Fitting an antibody to a Staphylococcus aureus tetratricopeptide repeat protein

How do you cover a surface that is both oily and polar? On this Staphylococcus aureus tetratricopeptide repeat protein, helices and short loops set aromatic and aliphatic side chains among charges and exposed backbone. A binder has to bury the greasy parts without stranding the polar ones. Every structure and binding effect described here comes from computed predictions of the complex, with nothing measured.

Target sequence: NIYNKLIRDDMTSGNYDNAQNIVKQTINKNYADDQTYYLSGMIMATINSKSEGMTEWERGLRMFPKSGLLNFELAIANRSLNDDEKALKYVRKALNTDPKNTDYINLEKELTKSNESKNK

Starting antibody Fv: VH: EVQLQQSGAELARPGASVKLSCKASGYTFTNAMRQWVKQRPGQGLEWIGAISFSNGDTRYIQNFKGKATLTADKSSSTAYMQLSSLASEDSAVYYCARFEFGPRSLTMDYWGQGTSVTVSS VL: DIVMTQSPASLSMAIGEKVTIRCITSTDESLYVNWYQQKPGEPPKLLISEYNKRMPGVPSRFSSSGYGTDFVFTIENMLSEDVADYYCLQVYKLLRTFGGGTKLEIK

Co-folded model of the target and the binder:
Amino acid sequence: NIYNKLIRDDMTSGNYDNAQNIVKQTINKNYADDQTYYLSGMIMATINSKSEGMTEWERGLRMFPKSGLLNFELAIANRSLNDDEKALKYVRKALNTDPKNTDYINLEKELTKSNESKNK
Amino acid sequence: EVQLQQSGAELARPGASVKLSCKASGYTFTNAMRQWVKQRPGQGLEWIGAISFSNGDTRYIQNFKGKATLTADKSSSTAYMQLSSLASEDSAVYYCARFEFGPRSLTMDYWGQGTSVTVSS
Amino acid sequence: DIVMTQSPASLSMAIGEKVTIRCITSTDESLYVNWYQQKPGEPPKLLISEYNKRMPGVPSRFSSSGYGTDFVFTIENMLSEDVADYYCLQVYKLLRTFGGGTKLEIK
């Protein structure tokens, strides 16, 4: 997706206003995919806040509910908020899409250890 | 393979100014944001600020507002930092670094070798 | 501006022991804390980014974890080559703040 490349180029150059404008254009033209919403959330988490980044990833999941990428980002975000129960649900959805992804596997293992410690 | 090449050591008197440079080269796009970090002898790292090559926007941590001025030359992929009104506490090594783009990471992954600035009376 | 409090300032450990370094941030809105290693005369080197993502070539004995405002960096089974200064870094609203650093030495 050429629009995603342009968004990434702008983020790397620090041109976040233009990156957001391209995100808006990509969505309005119906070219957005799950990577587009991933990048939108990264922009918002970087320039504004974690919660605004999460809002964008949640918006992306409504459009692409099986996205391993978006589910993984929300798993990480919920873990950072100490909500391991939600984090585990999200990473397991990511694993349903890509069961051999080592990042997803590793996060699930860590969250499972943490839940067991809290329950005991 | 991005390389950041910083200018050579500076010796300056109190009250003077120096201008440090940081040139990017490599196989990939070289106009990524450039960031600057200070380290006094035997002390920790201090982030100074960053500059965008695309629009010239700068951002500084409060302690360096008025002390550091960042500029960039897009055509040479070179960032500059001017330090003004030099005092002994400005004696340090100054690093430049850039973002490394990755799927989940916007971090300082490439560093220059550092430039030593010595302010002596 | 945000504050990044890193502890301890120095640490002496024997070979094979577990090293623990902690950073506490003044804001819970940052998703990530990055960890850097710096050896004398060298620029800092990124070891771990984001959620426990080790950079290429970084051994598995290095890890990190964190919740909310508390972040922990761990070296399992310390080796002599791990003698260095260590820093956490936080990003918030396009600004970056290093912790004060931890000097790690062999006991």

Antibody residues are marked HC (heavy chain) or LC (light chain) and numbered sequentially along each chain; unmarked residues are the target's. Each mutant is built on, and compared with, the best design so far, the incumbent.

1. HC M108, in CDR-H3, has no steady target contact. Is HC M108K a predicted improvement or a regression in binding? Neither; it performs on par, and the incumbent stays. The lysine makes no steady contact either. Gains elsewhere, including an HC S54 hydrogen bond to N15, may offset losses such as the salt bridge from LC K53 to D103.

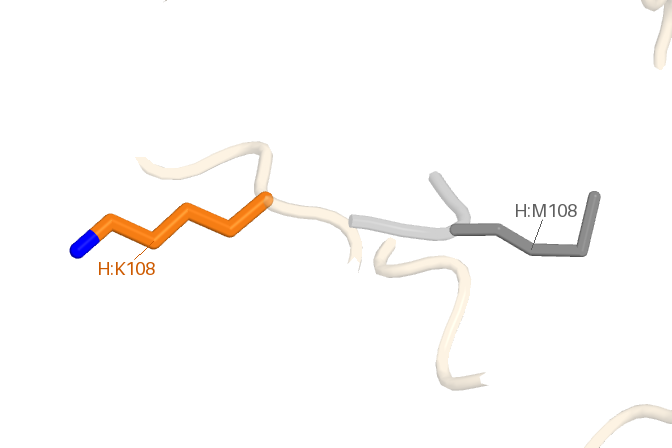
HC M108K, with no target residue close enough to draw; close-ups show old side chains gray, new ones orange and target residues blue. Each close-up shows one of several predicted models, with close polar atoms joined by dashes; the text follows the consensus of the predictions, so the two can differ.

2. LC E29, in CDR-L1, only grazes S49, K50 and S51. What is the expected affinity change for LC E29L? A large decrease, with no reliable pose. So light a contact hardly explains this, though the carboxylate may suit the polar loop and nearby K50 better than leucine does.

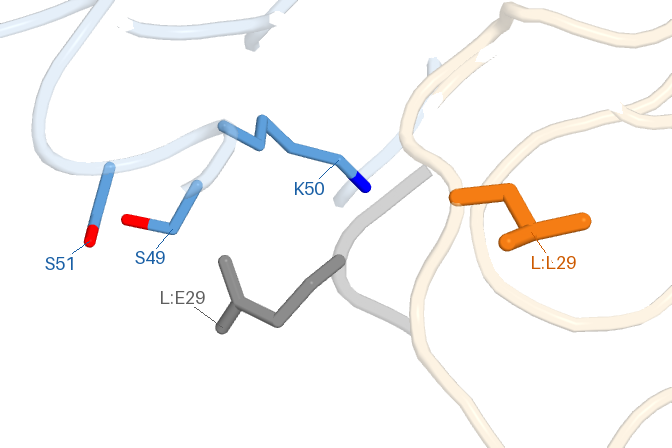
LC E29L overlaid on the incumbent's pose, beside S49, K50 and S51.

3. HC M33 makes a backbone hydrogen bond with T12 and rests on S13 and G14, LC S30 brushes K50, and LC Y51 lies against I76. With HC M33N + LC S30R + LC Y51D, would the modelled complex be more or less stable? Much less stable, with no convincing pose. Arginine near K50 and aspartate against oily I76 are both plausible liabilities, but the three effects cannot be separated.

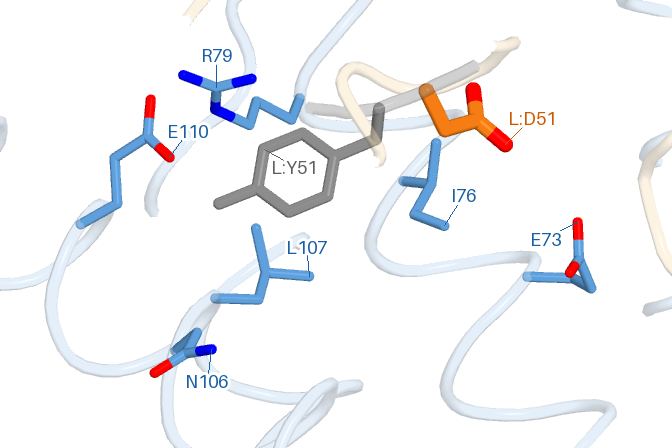
LC Y51D overlaid on the incumbent's pose, near E73, I76 and R79.

4. HC L106, in CDR-H3, just reaches M11, Y16 and T46. Does HC L106Y improve or worsen predicted binding? Neither, so it is dropped. The larger ring settles against all three, but the salt bridge from LC K53 to D103 disappears. There is apparently room here, with no net reward for filling it.

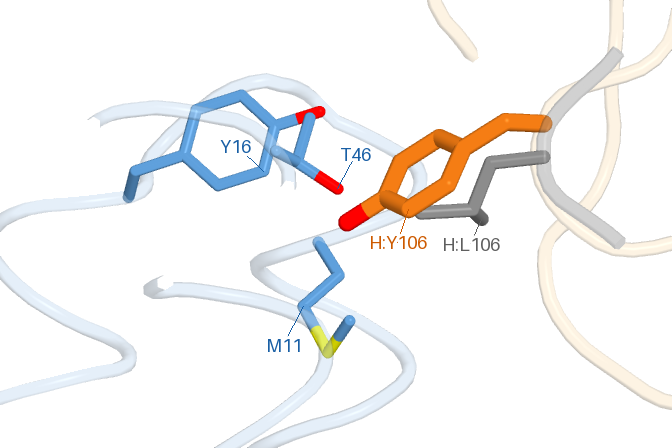
HC L106Y with M11, Y16 and T46.

5. LC L31, in CDR-L1, nestles against K50, W57 and A77. What affinity change is expected for LC L31E? A decrease. The glutamate lies against I76 and S80 instead and forms no salt bridge with K50. This largely nonpolar patch probably prefers a hydrocarbon to a charge.

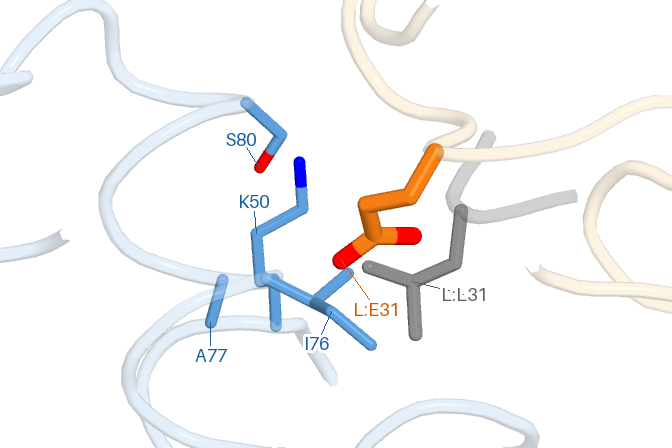
LC L31E near K50, I76, A77 and S80, with the old binder overlaid on the new pose.

6. HC R98, at the base of CDR-H3, has no lasting target contact. Would HC R98H make the predicted complex more or less stable? About equally stable, and the incumbent stays. Histidine skims T12. New contacts from HC N31 to S13, HC E100 to T12 and LC Y51 to F72 may balance the lost D103 salt bridge.

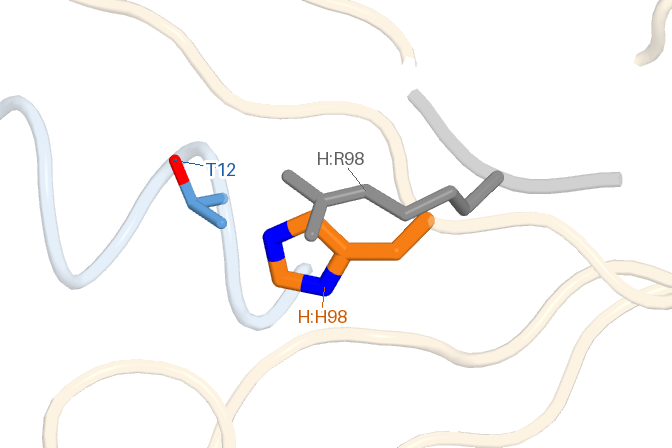
HC R98H beside T12.

7. HC S52 hydrogen-bonds to the S13 backbone, LC E29 grazes the K50 loop, and LC L94 sits on Y16 and T46. Is HC S52D + LC E29L + LC L94F a predicted improvement or a regression? A large regression, with no dependable pose. LC E29L does as much alone, so we learn little about its companions.

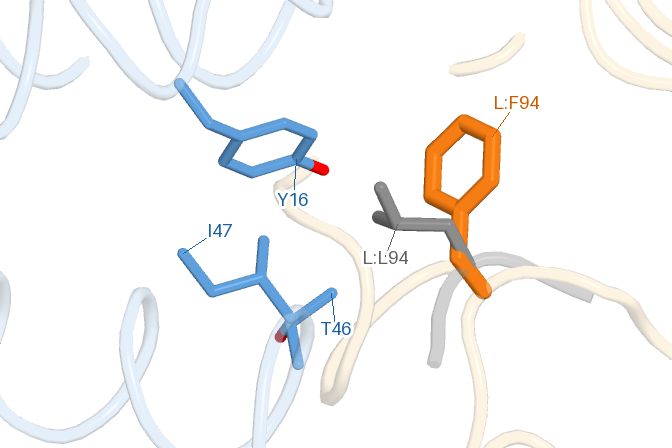
LC L94F overlaid on the incumbent's pose, near Y16, T46 and I47.

8. LC N52, in CDR-L2, makes no steady target contact. What is the expected affinity change for LC N52G? None to speak of, so it is set aside. Glycine adds no contact; LC K93 picks up N48 while HC F101 releases R8. The asparagine side chain seems dispensable.

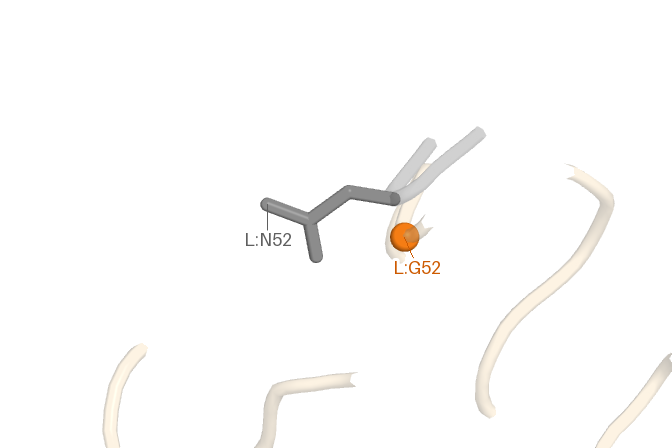
LC N52G, with no target residue close enough to draw.

9. LC N52 and the CDR-L3 residues LC V91 and LC R96 all lack steady target contacts. With LC N52V + LC V91N + LC R96F, would the modelled complex be more or less stable? More stable, and this mutant becomes the incumbent. LC V52 packs against F72, LC N91 brushes T46, LC F96 has no steady contact, and LC Y67 gains D84. Valine against an aromatic ring is an appealing explanation, but no mutant isolates it.

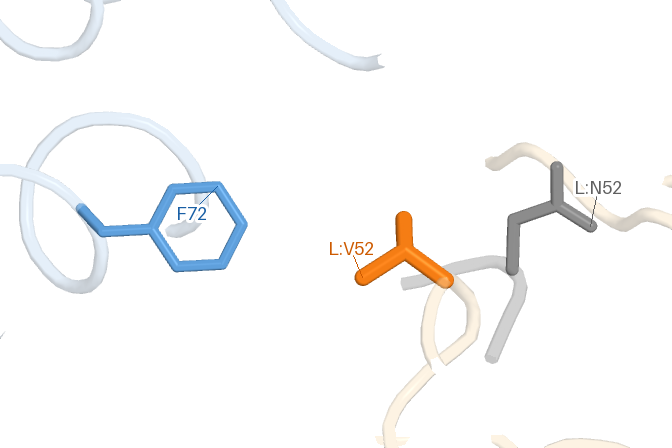
LC N52V beside F72.

10. HC M33, in CDR-H1, covers S13 and G14 while bonding to the T12 backbone. Is HC M33A a predicted improvement or a regression? A regression. Alanine keeps the backbone bond and S13 but loses G14, and a new contact between LC L94 and I47 does not compensate. Methionine's reach over the end of this helix probably matters.

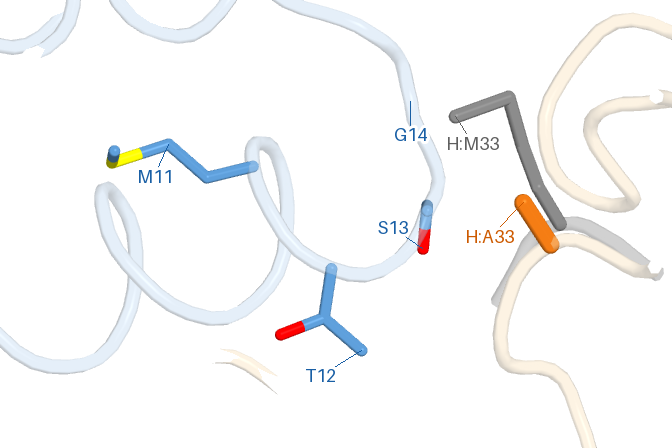
HC M33A with M11, T12, S13 and G14.

11. HC M108 still has no steady target contact. What is the expected affinity change for HC M108K on the present incumbent? An increase, and it is carried forward. Lysine makes no steady contact, but HC S52 gains a hydrogen bond to N15, and HC P103 takes over R8 and L39 from HC F101, which also leaves M11. The effect seems indirect, perhaps through the shape of CDR-H3, and dependent on the surrounding sequence.

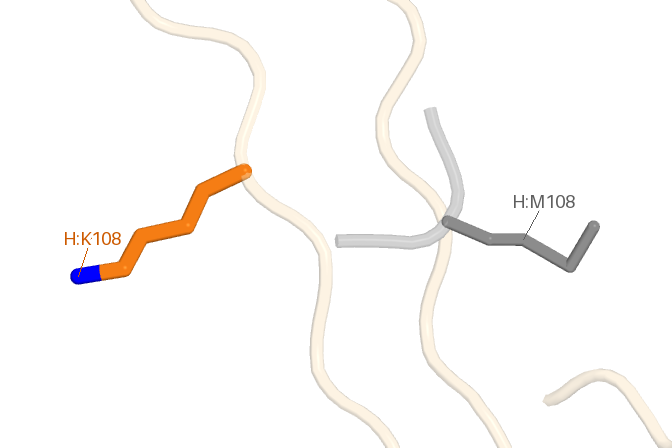
HC M108K, with the old binder overlaid on the new pose and no target residue close enough to draw.

12. HC S52 hydrogen-bonds to S13 and N15, HC R104 leans on F72, and LC Y92 touches T46 and bonds to the N48 backbone. Would HC S52F + HC R104F + LC Y92P leave the predicted complex more or less stable? Far less stable, with no trustworthy pose. Lost hydrogen bonds, crowding by phenylalanine or a proline-distorted CDR-L3 could each be responsible.

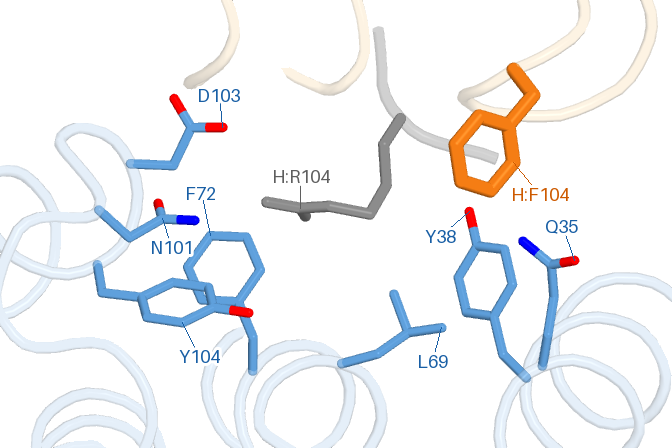
HC R104F overlaid on the incumbent's pose, near Y38, L69 and F72.

13. HC F99, in CDR-H3, lacks a steady target contact. Does HC F99Y improve or worsen predicted binding? It improves it, giving a new incumbent. Tyrosine only grazes T12, but HC F101 regains M11 and forms a backbone hydrogen bond to T12, and LC K53 bonds to Y38, although HC P103 loses L39. The added hydroxyl may help by repositioning the loop.

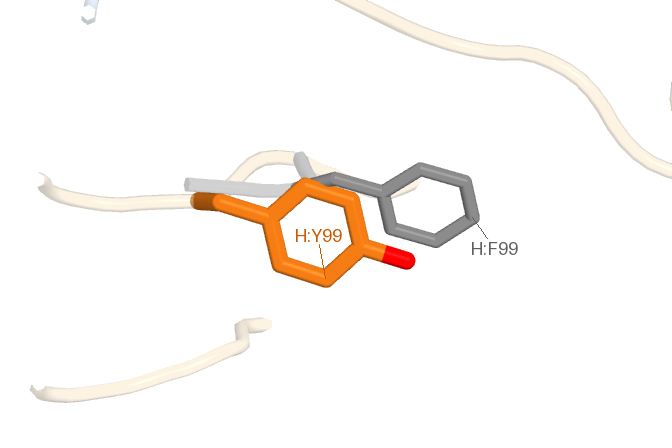
HC F99Y, with no target residue close enough to draw.

14. HC S54, in CDR-H2, hydrogen-bonds to N15. What affinity change is expected for HC S54A? Essentially none, and serine stays. Alanine merely brushes S13 and N15. The lost bond seems cheap, perhaps because HC S52 also serves N15.

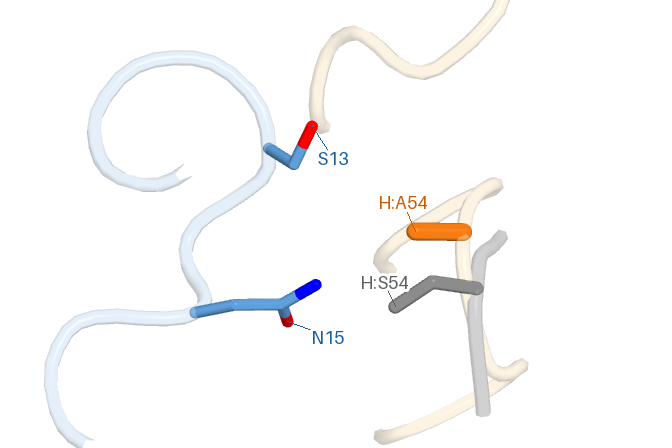
HC S54A beside S13 and N15.

15. HC F53, also in CDR-H2, has no steady target contact. With HC F53P, would the modelled complex be more or less stable? About equally stable, so the incumbent stands. Proline makes no steady contact either, and LC K53 slips off F72. The ring apparently contributes little.

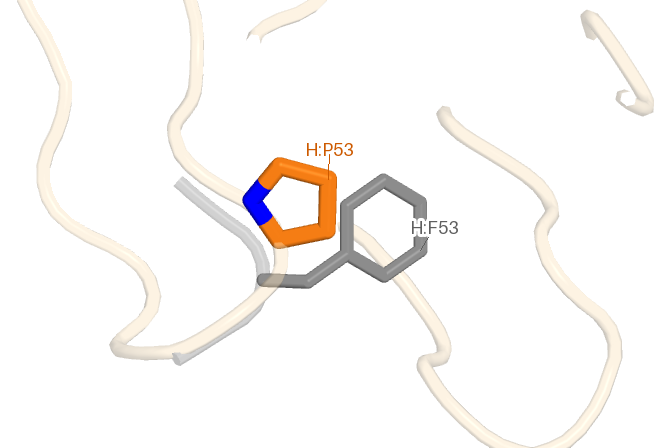
HC F53P, with no target residue close enough to draw.

16. LC E29 now rests on S49 and hydrogen-bonds to the K50 backbone. Is LC E29V a predicted improvement or a regression? A large regression, with no reliable pose. Valine, like leucine, offers neither a negative charge nor a side-chain hydrogen bond, which suggests that this loop needs a polar partner.

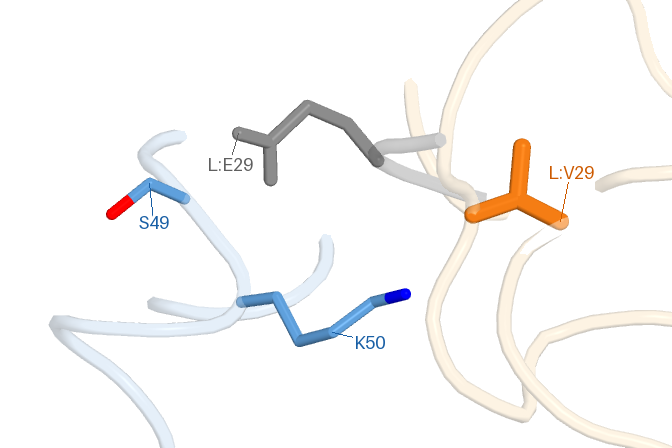
LC E29V overlaid on the incumbent's pose, beside S49 and K50.

17. HC F101, in CDR-H3, lies against M11 and T12, with a backbone hydrogen bond to T12. What is the expected affinity change for HC F101Y? None to speak of, so it is not kept. Tyrosine retains M11 and the backbone bond, reaches M42 and hydrogen-bonds to Y16, while HC R104 loses L69. The new bond may only repay the cost of taking a hydroxyl out of water.

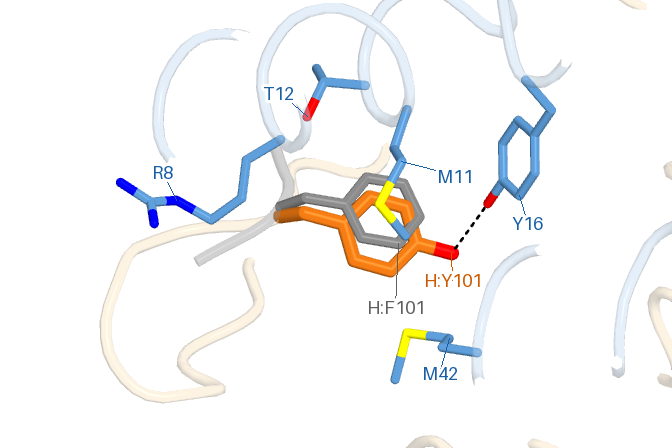
HC F101Y with R8, M11, T12, Y16 and M42.

The best design is mutant 13, carrying HC F99Y + HC M108K + LC N52V + LC V91N + LC R96F. It is predicted to bind far better than the start, with a confidently modelled interface.

Final sequence: VH: EVQLQQSGAELARPGASVKLSCKASGYTFTNAMRQWVKQRPGQGLEWIGAISFSNGDTRYIQNFKGKATLTADKSSSTAYMQLSSLASEDSAVYYCARYEFGPRSLTKDYWGQGTSVTVSS VL: DIVMTQSPASLSMAIGEKVTIRCITSTDESLYVNWYQQKPGEPPKLLISEYVKRMPGVPSRFSSSGYGTDFVFTIENMLSEDVADYYCLQNYKLLFTFGGGTKLEIK

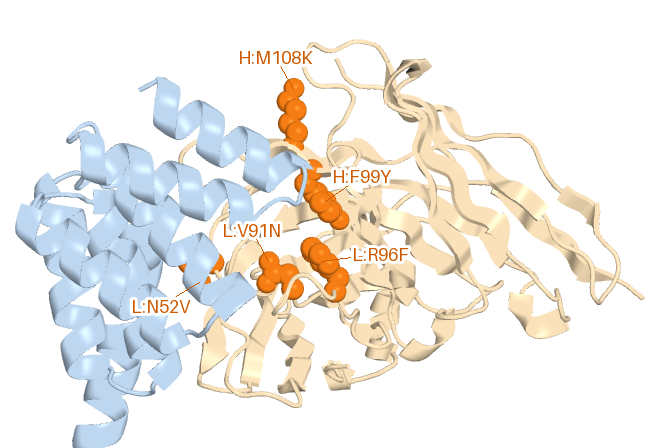
The final complex, with the target pale blue, the binder pale orange and the mutated side chains as orange spheres.

So what does this target want? Along M11 to N15, the predictions favor backbone hydrogen bonds to T12, a long side chain at HC 33 and an aromatic ring at HC 101, with HC S52 supplying further hydrogen bonds. At S49 and K50 they favor glutamate at LC 29. Around W57, F72 and I76 they favor nonpolar packing, provided by LC L31, LC Y51 and LC V52, while LC Y32 and LC K53 satisfy neighboring E73. LC Y92, LC K93 and LC L94 cover T46 to N48, though none is tested alone. Behind these contacts, HC Y99 and, in this background, HC K108 appear to help indirectly.

The predictions argue against aliphatic side chains at LC 29, a negative charge at LC 31 and trimming HC 33 to alanine. Extra contacts at HC 101 or HC 106 bring no clear predicted gain.